User: The target is the flagellar FliJ protein from Ramlibacter, possibly just one domain of it.

Target sequence: MPSQLPIGTLSQLARNRTDEAARKLAALRDANLGASAKLDLLLQYRQEYARQLHSLLAQGATTAQWRNYQEFMRALDAGIEHQRAAAAQAQARLEGGRVDWQHQRRRLNAYETLADRLQRQEAIVQGRREQRASDEQAARMAQAGVAHAGEVR

Starting minibinder sequence: SAEETVEEIVREGSPDLPEEGKEKFREFLELLLEVFREAGYSDEAIENMLKNQGEIIVEAVREELAQ

Structure prediction before any mutation:
Amino acid sequence: MPSQLPIGTLSQLARNRTDEAARKLAALRDANLGASAKLDLLLQYRQEYARQLHSLLAQGATTAQWRNYQEFMRALDAGIEHQRAAAAQAQARLEGGRVDWQHQRRRLNAYETLADRLQRQEAIVQGRREQRASDEQAARMAQAGVAHAGEVR
Amino acid sequence: SAEETVEEIVREGSPDLPEEGKEKFREFLELLLEVFREAGYSDEAIENMLKNQGEIIVEAVREELAQ
């Protein structure tokens, strides 16, 4: 849009963009927490499975049991690595959303500061106009009063 | 199907758990199904792995849920 828009309109647009960025950031935080929670559960399960595997091996495992345990552990580790990548991606998206929100917030602050300065300047100018008009009205009323009294006659 | 296998494991592995515990058990098995698919395993391979790991999977998931 052209720079001809009023500062109040620009401030409102910046507020809307900041609000949109905040909502996006909240969604990215939720997604990151979900991805991290999934990874944490998988790691806890792997630890528990490994403990129980050690116990079973101490009792003696058949060749078939050992083969099945190795296959499952490989699958679990592959799944964990995929989830680790997913969690890293969610974290990167969250960081991008934080940077975007900070950018929109800084723009909004700049417009609000400018709007405040312009309002104060306008209030000073309007106060001077009102004082000048009030002084002129009083002068006119004083002259009208003098002229009226002089005409009575 | 792999979803049917998950339900069978939940039924057989958690007969003494309250319904809340069964739901957590199911949720965890569904997470395993999700991540194995993402790692490139076919549903048939996943079913076989879950069935072949019977007691170990049940006990590990049960102890994780108890924490």
């Amino acid at each position: 849009m052209p720079s001809q828009l009023p500062i109040g309109t620009l401030s409102q647009l910046a507020r809307n963009r900041t609000d949109e960025a905040a909502r996006k950031l909240a969604a990215l935080r939720d997604a990151n927490l979900g991805a991290s929670a999934k990874l944490d559960l998988l790691l806890q399960y792997r630890q528990e499975y490994a403990r129980q595997l050690h116990s079973l091996l101490a009792q003696g495992a058949t060749t078939a049991q050992w083969r099945n345990y190795q296959e499952f552990m490989r699958a679990l580790d592959a799944g964990i690595e995929h989830q680790r990548a997913a969690a890293a991606q969610a974290q990167a998206r969250l960081e991008g959303g934080r940077v975007d929100w900070q950018h929109q917030r800084r723009r909004l602050n700049a417009y609000e500061t400018l709007a405040d300065r312009l309002q104060r300047q306008e209030a000073i100018v309007q106060g001077r106009r009102e004082q000048r008009a009030s002084d002129e009205q009083a002068a006119r009323m004083a002259q009208a009063g003098v002229a009226h009294a002089g005409e009575v006659r | 199907s792999a979803e049917e296998t998950v339900e069978e494991i939940v039924r057989e592995g958690s007969p003494d758990l309250p319904e809340e515990g069964k739901e957590k058990f199911r949720e965890f098995l569904e997470l395993l199904l999700e991540v194995f698919r993402e790692a490139g395993y076919s549903d048939e391979a996943i079913e076989n792995m879950l069935k072949n790991q019977g007691e170990i999977i049940v006990e590990a998931v049960r102890e994780e849920l108890a924490q």

All structures and outcomes here are computed, and no experiment backs any statement about binding.

The first step mutates the binder's alanine 39 to phenylalanine and methionine 49 to tyrosine. Ala39, in helix 2, grazes the target's Ala78, Gly79 and His82, while Met49, in helix 3, rests against its Glu71, Phe72 and Ala75. What happens?

Expert: The design ranks far lower, and the model cannot place it reliably on the target. Either new ring may be too bulky for its spot, but the pair cannot be separated. The starting design remains the baseline.

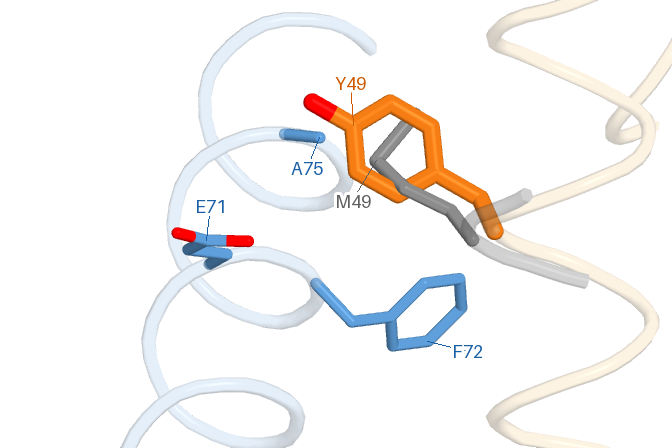
Methionine 49 to tyrosine near the target's Glu71, Phe72 and Ala75, with the old side chain gray, the new one orange and target residues blue. Only one of the repeated predictions is pictured each time, with dashes for its possible hydrogen bonds; a bond that most other predictions lack is treated as absent in the text.

User: What about glutamate 38 to methionine, in binder helix 2? Glu38 has a backbone hydrogen bond with the target's His82.

Expert: This is a better predicted binder and becomes the baseline. Met38 keeps the hydrogen bond and also lies against His82. A flexible, nonpolar side chain probably covers the histidine ring better than a charged one.

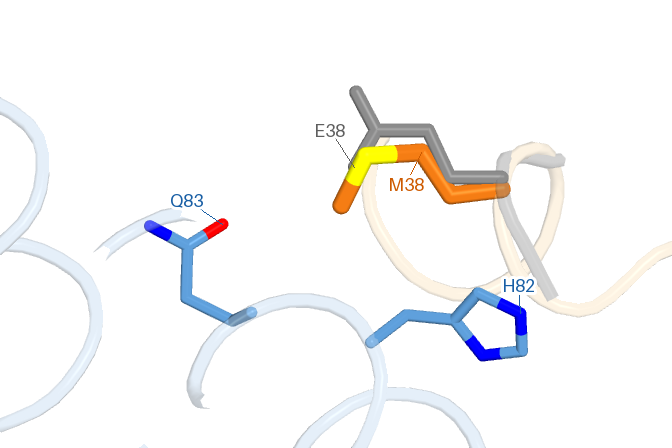
Glutamate 38 to methionine, with the target's His82 and Gln83.

User: Next come methionine 49 to serine, isoleucine 56 to threonine and alanine 60 to arginine. Met49 meets the target's Glu71, Phe72 and Ala75. From helix 4, Ile56 touches the target's Tyr49, Leu56 and Tyr69, and Ala60 its Tyr45, Glu48 and Tyr49.

Expert: The result ranks far worse, with no dependable binding arrangement, so the baseline stands. Serine and threonine remove nonpolar surface, and arginine brings a long, charged chain among tyrosines. Any of these could be responsible.

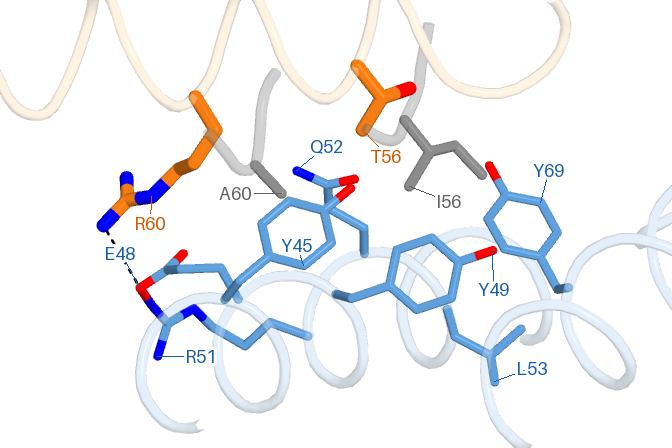
Isoleucine 56 to threonine and alanine 60 to arginine, with target residues including Tyr45, Glu48, Tyr49 and Tyr69.

User: And methionine 49 to leucine alone, at that same patch of the target's Glu71, Phe72 and Ala75?

Expert: It ranks about level and is not kept. Leu49 touches the same residues, although the binder's Leu32 loses the target's Tyr45. A nonpolar side chain of similar size seems able to stand in for methionine.

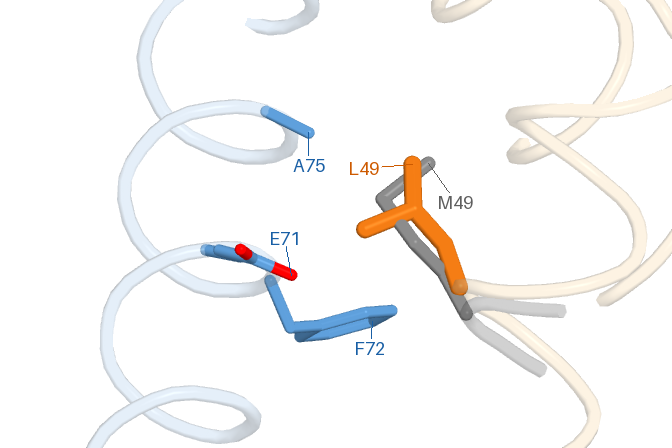
Methionine 49 to leucine, with the target's Glu71, Phe72 and Ala75.

User: The binder's Leu32, in helix 2, leans on the target's Tyr45. How does leucine 32 to valine fare?

Expert: By the model it is less likely to bind, and it is dropped. Val32 makes no lasting contact with the target, and the binder also loses contacts from Phe28 to Leu41, Asn52 to Asn68 and Glu63 to Glu48. Valine is probably too short to reach across.

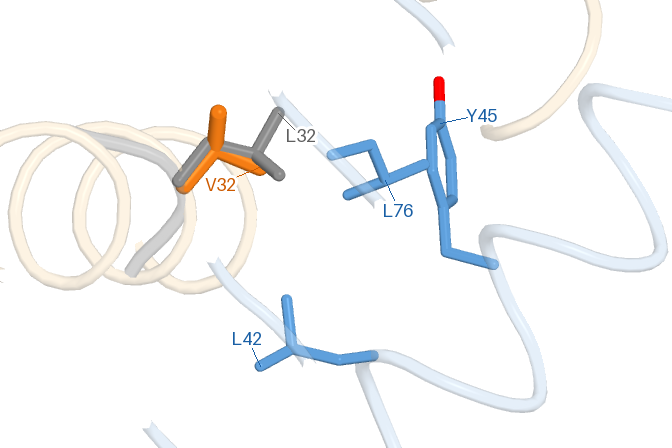
Leucine 32 to valine, with the target's Leu42, Tyr45 and Leu76.

User: Suppose we combine leucine 32 to phenylalanine with alanine 60 to isoleucine. Both old residues touch the target's Tyr45, and Ala60 also meets its Glu48 and Tyr49.

Expert: The ranking is essentially unchanged, and so is the baseline. Phe32 extends to the target's Phe72 and Leu76, and Ile60 to its Gln52. However, the binder's Phe28, Ile57 and Val61 lose the target's Leu41, Phe72 and Tyr45, respectively. The gains and losses may cancel.

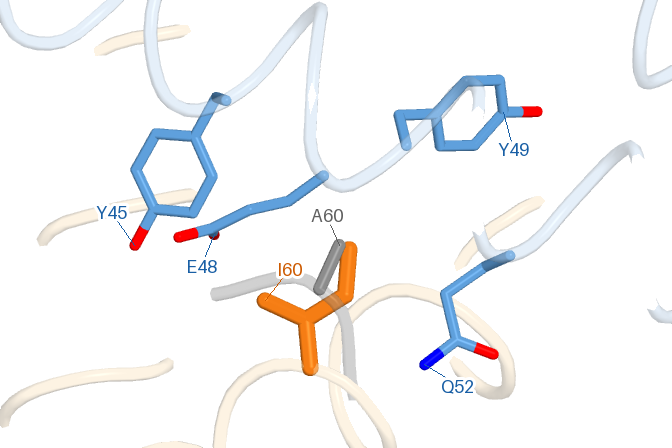
Alanine 60 to isoleucine, with the target's Tyr45, Glu48, Tyr49 and Gln52.

User: What does phenylalanine 36 to alanine do? This ring in binder helix 2 sits against the target's Phe72, Ala75 and Leu76.

Expert: It gives a much poorer predicted binder and is discarded. The model no longer settles on a bound position. Since this is the only mutation, Phe36 looks like an anchor, covering a hydrophobic patch that a methyl group cannot fill.

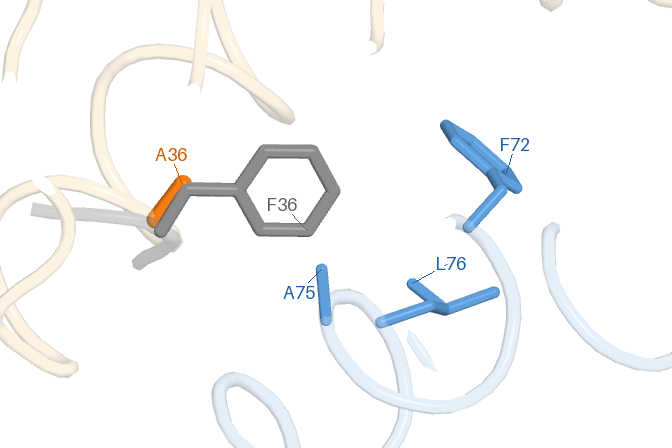
Phenylalanine 36 to alanine, with the target's Phe72, Ala75 and Leu76.

User: Now take alanine 39 to leucine and glutamate 59 to glutamine. Ala39 contacts the target's Ala78, and Glu59, in helix 4, only brushes its Gln52.

Expert: The design ranks about the same, so neither is carried forward. Leu39 adds the target's His82, and Gln59 settles against Gln52. Other contacts shuffle, with the binder's Leu32 trading the target's Tyr45 for Phe72 and Val35 losing Leu42. There seems to be room for leucine at position 39, without a net benefit in this pairing.

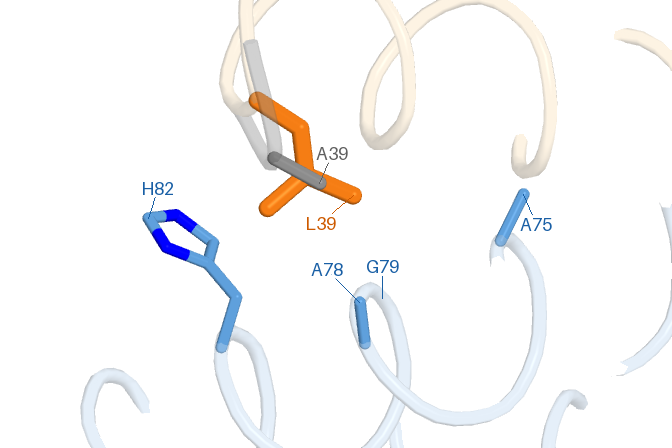
Alanine 39 to leucine, with the target's Ala75, Ala78, Gly79 and His82.

User: How about tyrosine 41 to tryptophan with leucine 50 to tyrosine? The binder's Tyr41 lies in a loop against the target's Ala75, and Leu50, in helix 3, makes slight contact with its Phe72.

Expert: That ranks far below the baseline, which stays. No trustworthy complex emerges. Both side chains grow, so crowding at the interface or within the binder is plausible, though either mutation could be the cause.

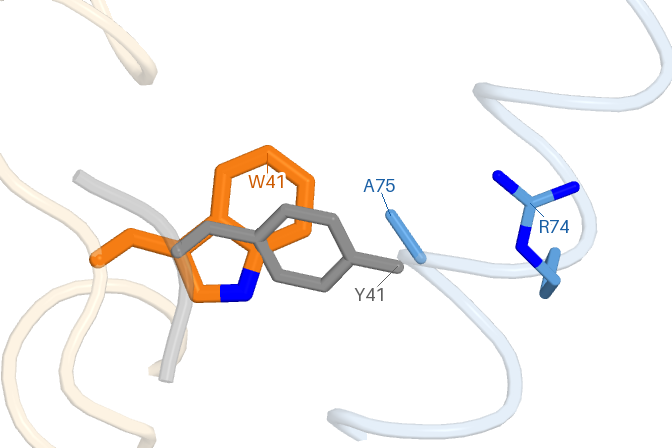
Tyrosine 41 to tryptophan, with the target's Arg74 and Ala75.

User: The next step joins methionine 38 to glutamine, tyrosine 41 to tryptophan and glutamine 53 to leucine. Met38 meets the target's His82, and Tyr41 its Ala75. Gln53, in helix 3, hydrogen-bonds to the target's Tyr49 and Asn68 backbone, and touches its Tyr69 and Phe72.

Expert: This design is far less likely to bind, by the model, and is set aside. Its placement is too uncertain to read contacts from. Leucine cannot make the side-chain hydrogen bonds of Gln53, but Trp41 also appeared in the previous step, so the blame is unresolved.

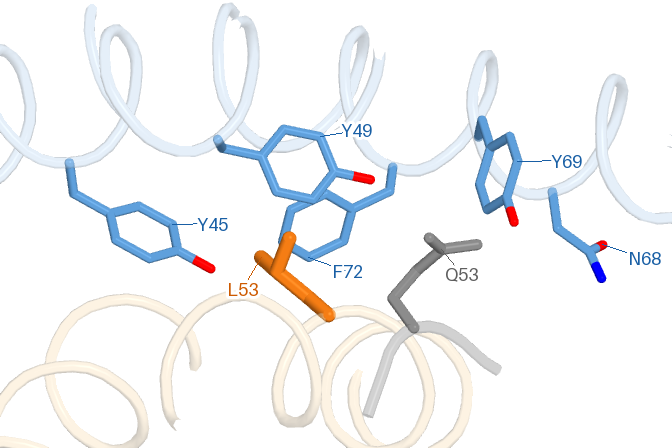
Glutamine 53 to leucine, overlaid on the earlier design's pose, with target residues including Tyr49, Asn68, Tyr69 and Phe72.

User: What of phenylalanine 28 to methionine plus alanine 60 to valine? Phe28, in helix 2, contacts the target's Leu41 and Tyr45, and Ala60 its Tyr45, Glu48 and Tyr49.

Expert: The pair ranks higher, and both join Met38 in the baseline. Met28 holds only Tyr45, Val60 keeps alanine's partners, and the binder's Leu32, Asn52 and Val61 each lose contact. The contacts alone do not explain the gain. Valine may fill its space more snugly, but neither mutation is tested alone.

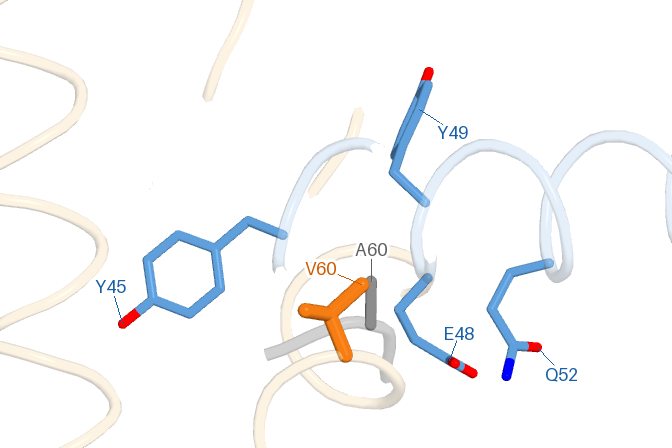
Alanine 60 to valine, with the target's Tyr45, Glu48, Tyr49 and Gln52.

User: In binder helix 4, consider isoleucine 56 to methionine and glutamate 64 to aspartate. Ile56 nestles among the target's Tyr49, Gln52, Leu56 and Tyr69, while Glu64 skims its Gln44 and Tyr45.

Expert: The ranking hardly moves, and the baseline holds. Met56 keeps those partners except Leu56, and Asp64 has no stable contact. Methionine apparently preserves enough nonpolar surface, and Glu64 probably had little to lose.

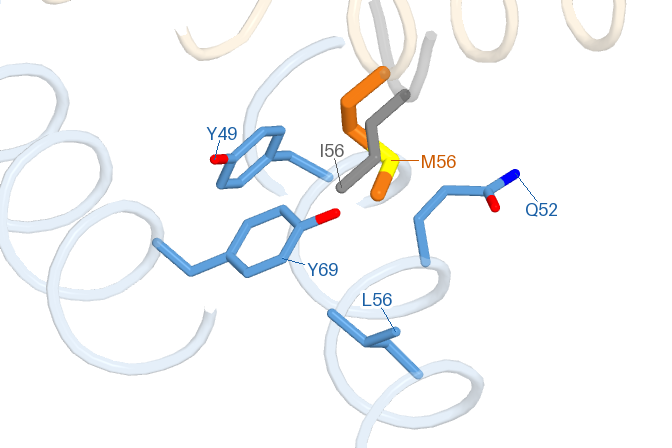
Isoleucine 56 to methionine, with the target's Tyr49, Gln52, Leu56 and Tyr69.

User: And phenylalanine 36 to histidine with tyrosine 41 to phenylalanine? Phe36 covers the target's Phe72, Ala75 and Leu76, and Tyr41 also touches that Ala75.

Expert: The design ranks much worse and is not adopted. Phe41 retains Ala75, whereas His36 loses Phe72 and Leu76. The binder's Met38 also loses its hydrogen bond to the target's His82. The smaller, polar ring at position 36 is the likelier cause, given the alanine result there, though Phe41 may contribute.

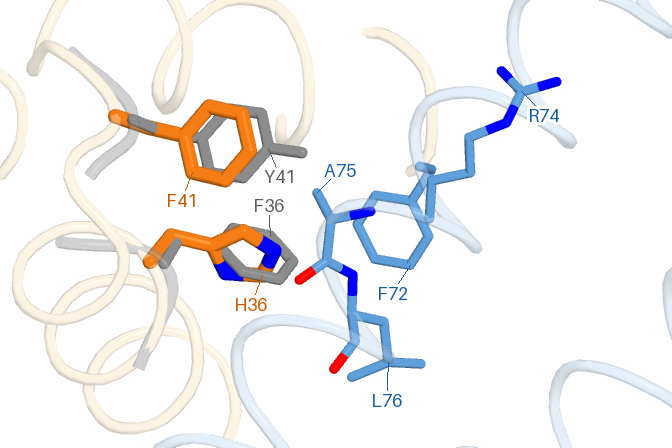
Phenylalanine 36 to histidine and tyrosine 41 to phenylalanine, with the target's Phe72, Arg74, Ala75 and Leu76.

User: Then there are leucine 32 to phenylalanine, lysine 51 to arginine and glutamate 64 to leucine. In this baseline Leu32 only grazes the target's Leu42, Phe72 and Leu76, and Glu64 its Gln44 and Tyr45. Lys51, in helix 3, makes no regular contact.

Expert: Together they make a better predicted binder, and all three enter the baseline. Phe32 spans the target's Leu42, Tyr45, Phe72 and Leu76, Leu64 lies against its Tyr45 and Glu48, and Arg51 stays out of contact. Fuller nonpolar coverage is a likely reason. Phe32 cannot take sole credit, especially as it brought no net gain alongside Ile60.

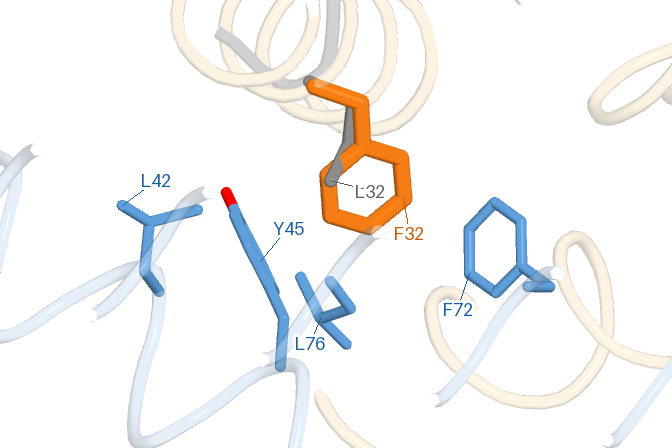
Leucine 32 to phenylalanine, with the target's Leu42, Tyr45, Phe72 and Leu76.

User: What happens with methionine 38 to glutamine and isoleucine 56 to methionine? Met38 touches and hydrogen-bonds to the target's His82, and Ile56 now contacts its Tyr49, Gln52, Leu53, Leu56 and Tyr69.

Expert: This ranks lower, leaving the baseline in place. Gln38 keeps the backbone hydrogen bond but no longer rests on His82, and Met56 loses Leu53 and Tyr69. Met56 was tolerated earlier, which points toward position 38, but the baseline has changed since then and both may matter.

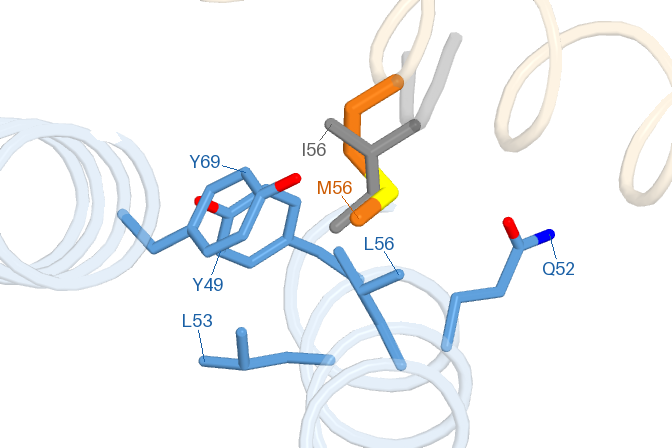
Isoleucine 56 to methionine, with the target's Tyr49, Gln52, Leu53, Leu56 and Tyr69.

User: How does phenylalanine 32 to tyrosine compare? The current ring touches the target's Leu42, Tyr45, Phe72 and Leu76.

Expert: It is about as good a predicted binder, so Phe32 stays. Tyr32 has the same partners, and the binder's Met38 picks up the target's Gln83. The ring seems to do the work, with the hydroxyl merely tolerated.

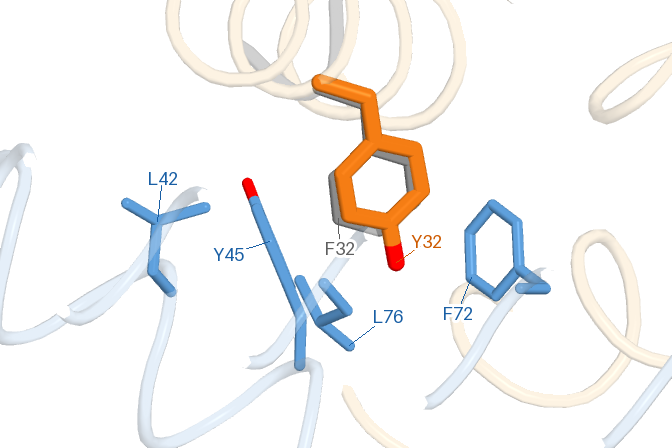
Phenylalanine 32 to tyrosine, with the target's Leu42, Tyr45, Phe72 and Leu76.

User: What about methionine 28 to tyrosine and glutamate 34 to serine, both in helix 2? Met28 touches the target's Tyr45, and Glu34 forms a salt bridge with its Lys38.

Expert: The design ranks roughly level and is not kept. Tyr28 retains Tyr45 and adds the target's Leu41, hydrogen-bonding to its backbone, while Ser34 gives up Lys38. These effects may offset each other, or both may be small.

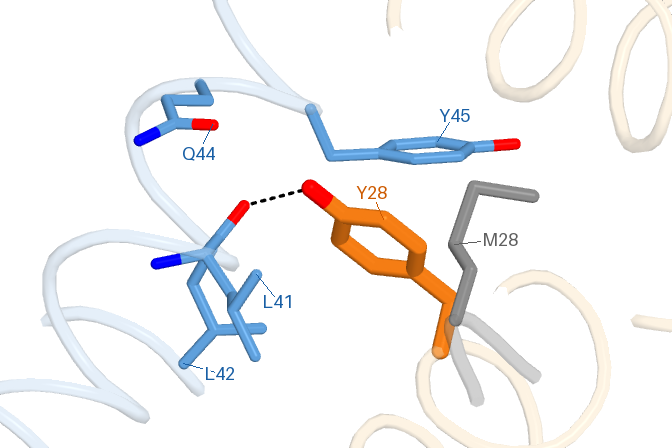
Methionine 28 to tyrosine, with the target's Leu41, Leu42, Gln44 and Tyr45.

User: Which design is best overall, and what does this target want?

Expert: The baseline carrying Met28, Phe32, Met38, Arg51, Val60 and Leu64 ranks far higher than the start, with a confidently predicted interface.

Final sequence: SAEETVEEIVREGSPDLPEEGKEKFREMLELFLEVFRMAGYSDEAIENMLRNQGEIIVEVVRELLAQ

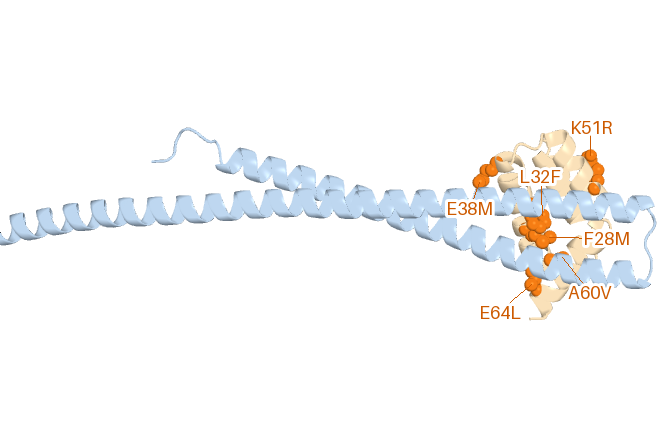
The final complex, with the target pale blue, the binder pale orange and side chains that differ from the start as orange spheres.

The predictions favor broad nonpolar coverage of the target's helices. In binder helix 2, they favor phenylalanine at 36 over the target's Phe72, Ala75 and Leu76, phenylalanine or tyrosine at 32 reaching its Leu42 and Tyr45, and methionine at 38 against its His82. Methionine or leucine suits binder position 49, beside the target's Ala75.

Around the target's Tyr45, Glu48 and Tyr49, the best design uses hydrophobic Met28, Ile56, Val60 and Leu64, though their separate contributions are unknown. It also keeps the hydrogen bond from its Gln53 to the target's Tyr49, and the salt bridge from its Glu34 to Lys38, which appears less critical.

The clearest things to avoid are alanine at binder position 36 and valine at 32. On evidence from combined mutations only, the predictions also disfavor histidine at 36, glutamine at 38, larger rings at 39, 41, 49 and 50, leucine at 53, and polar or charged replacements at 49, 56 and 60.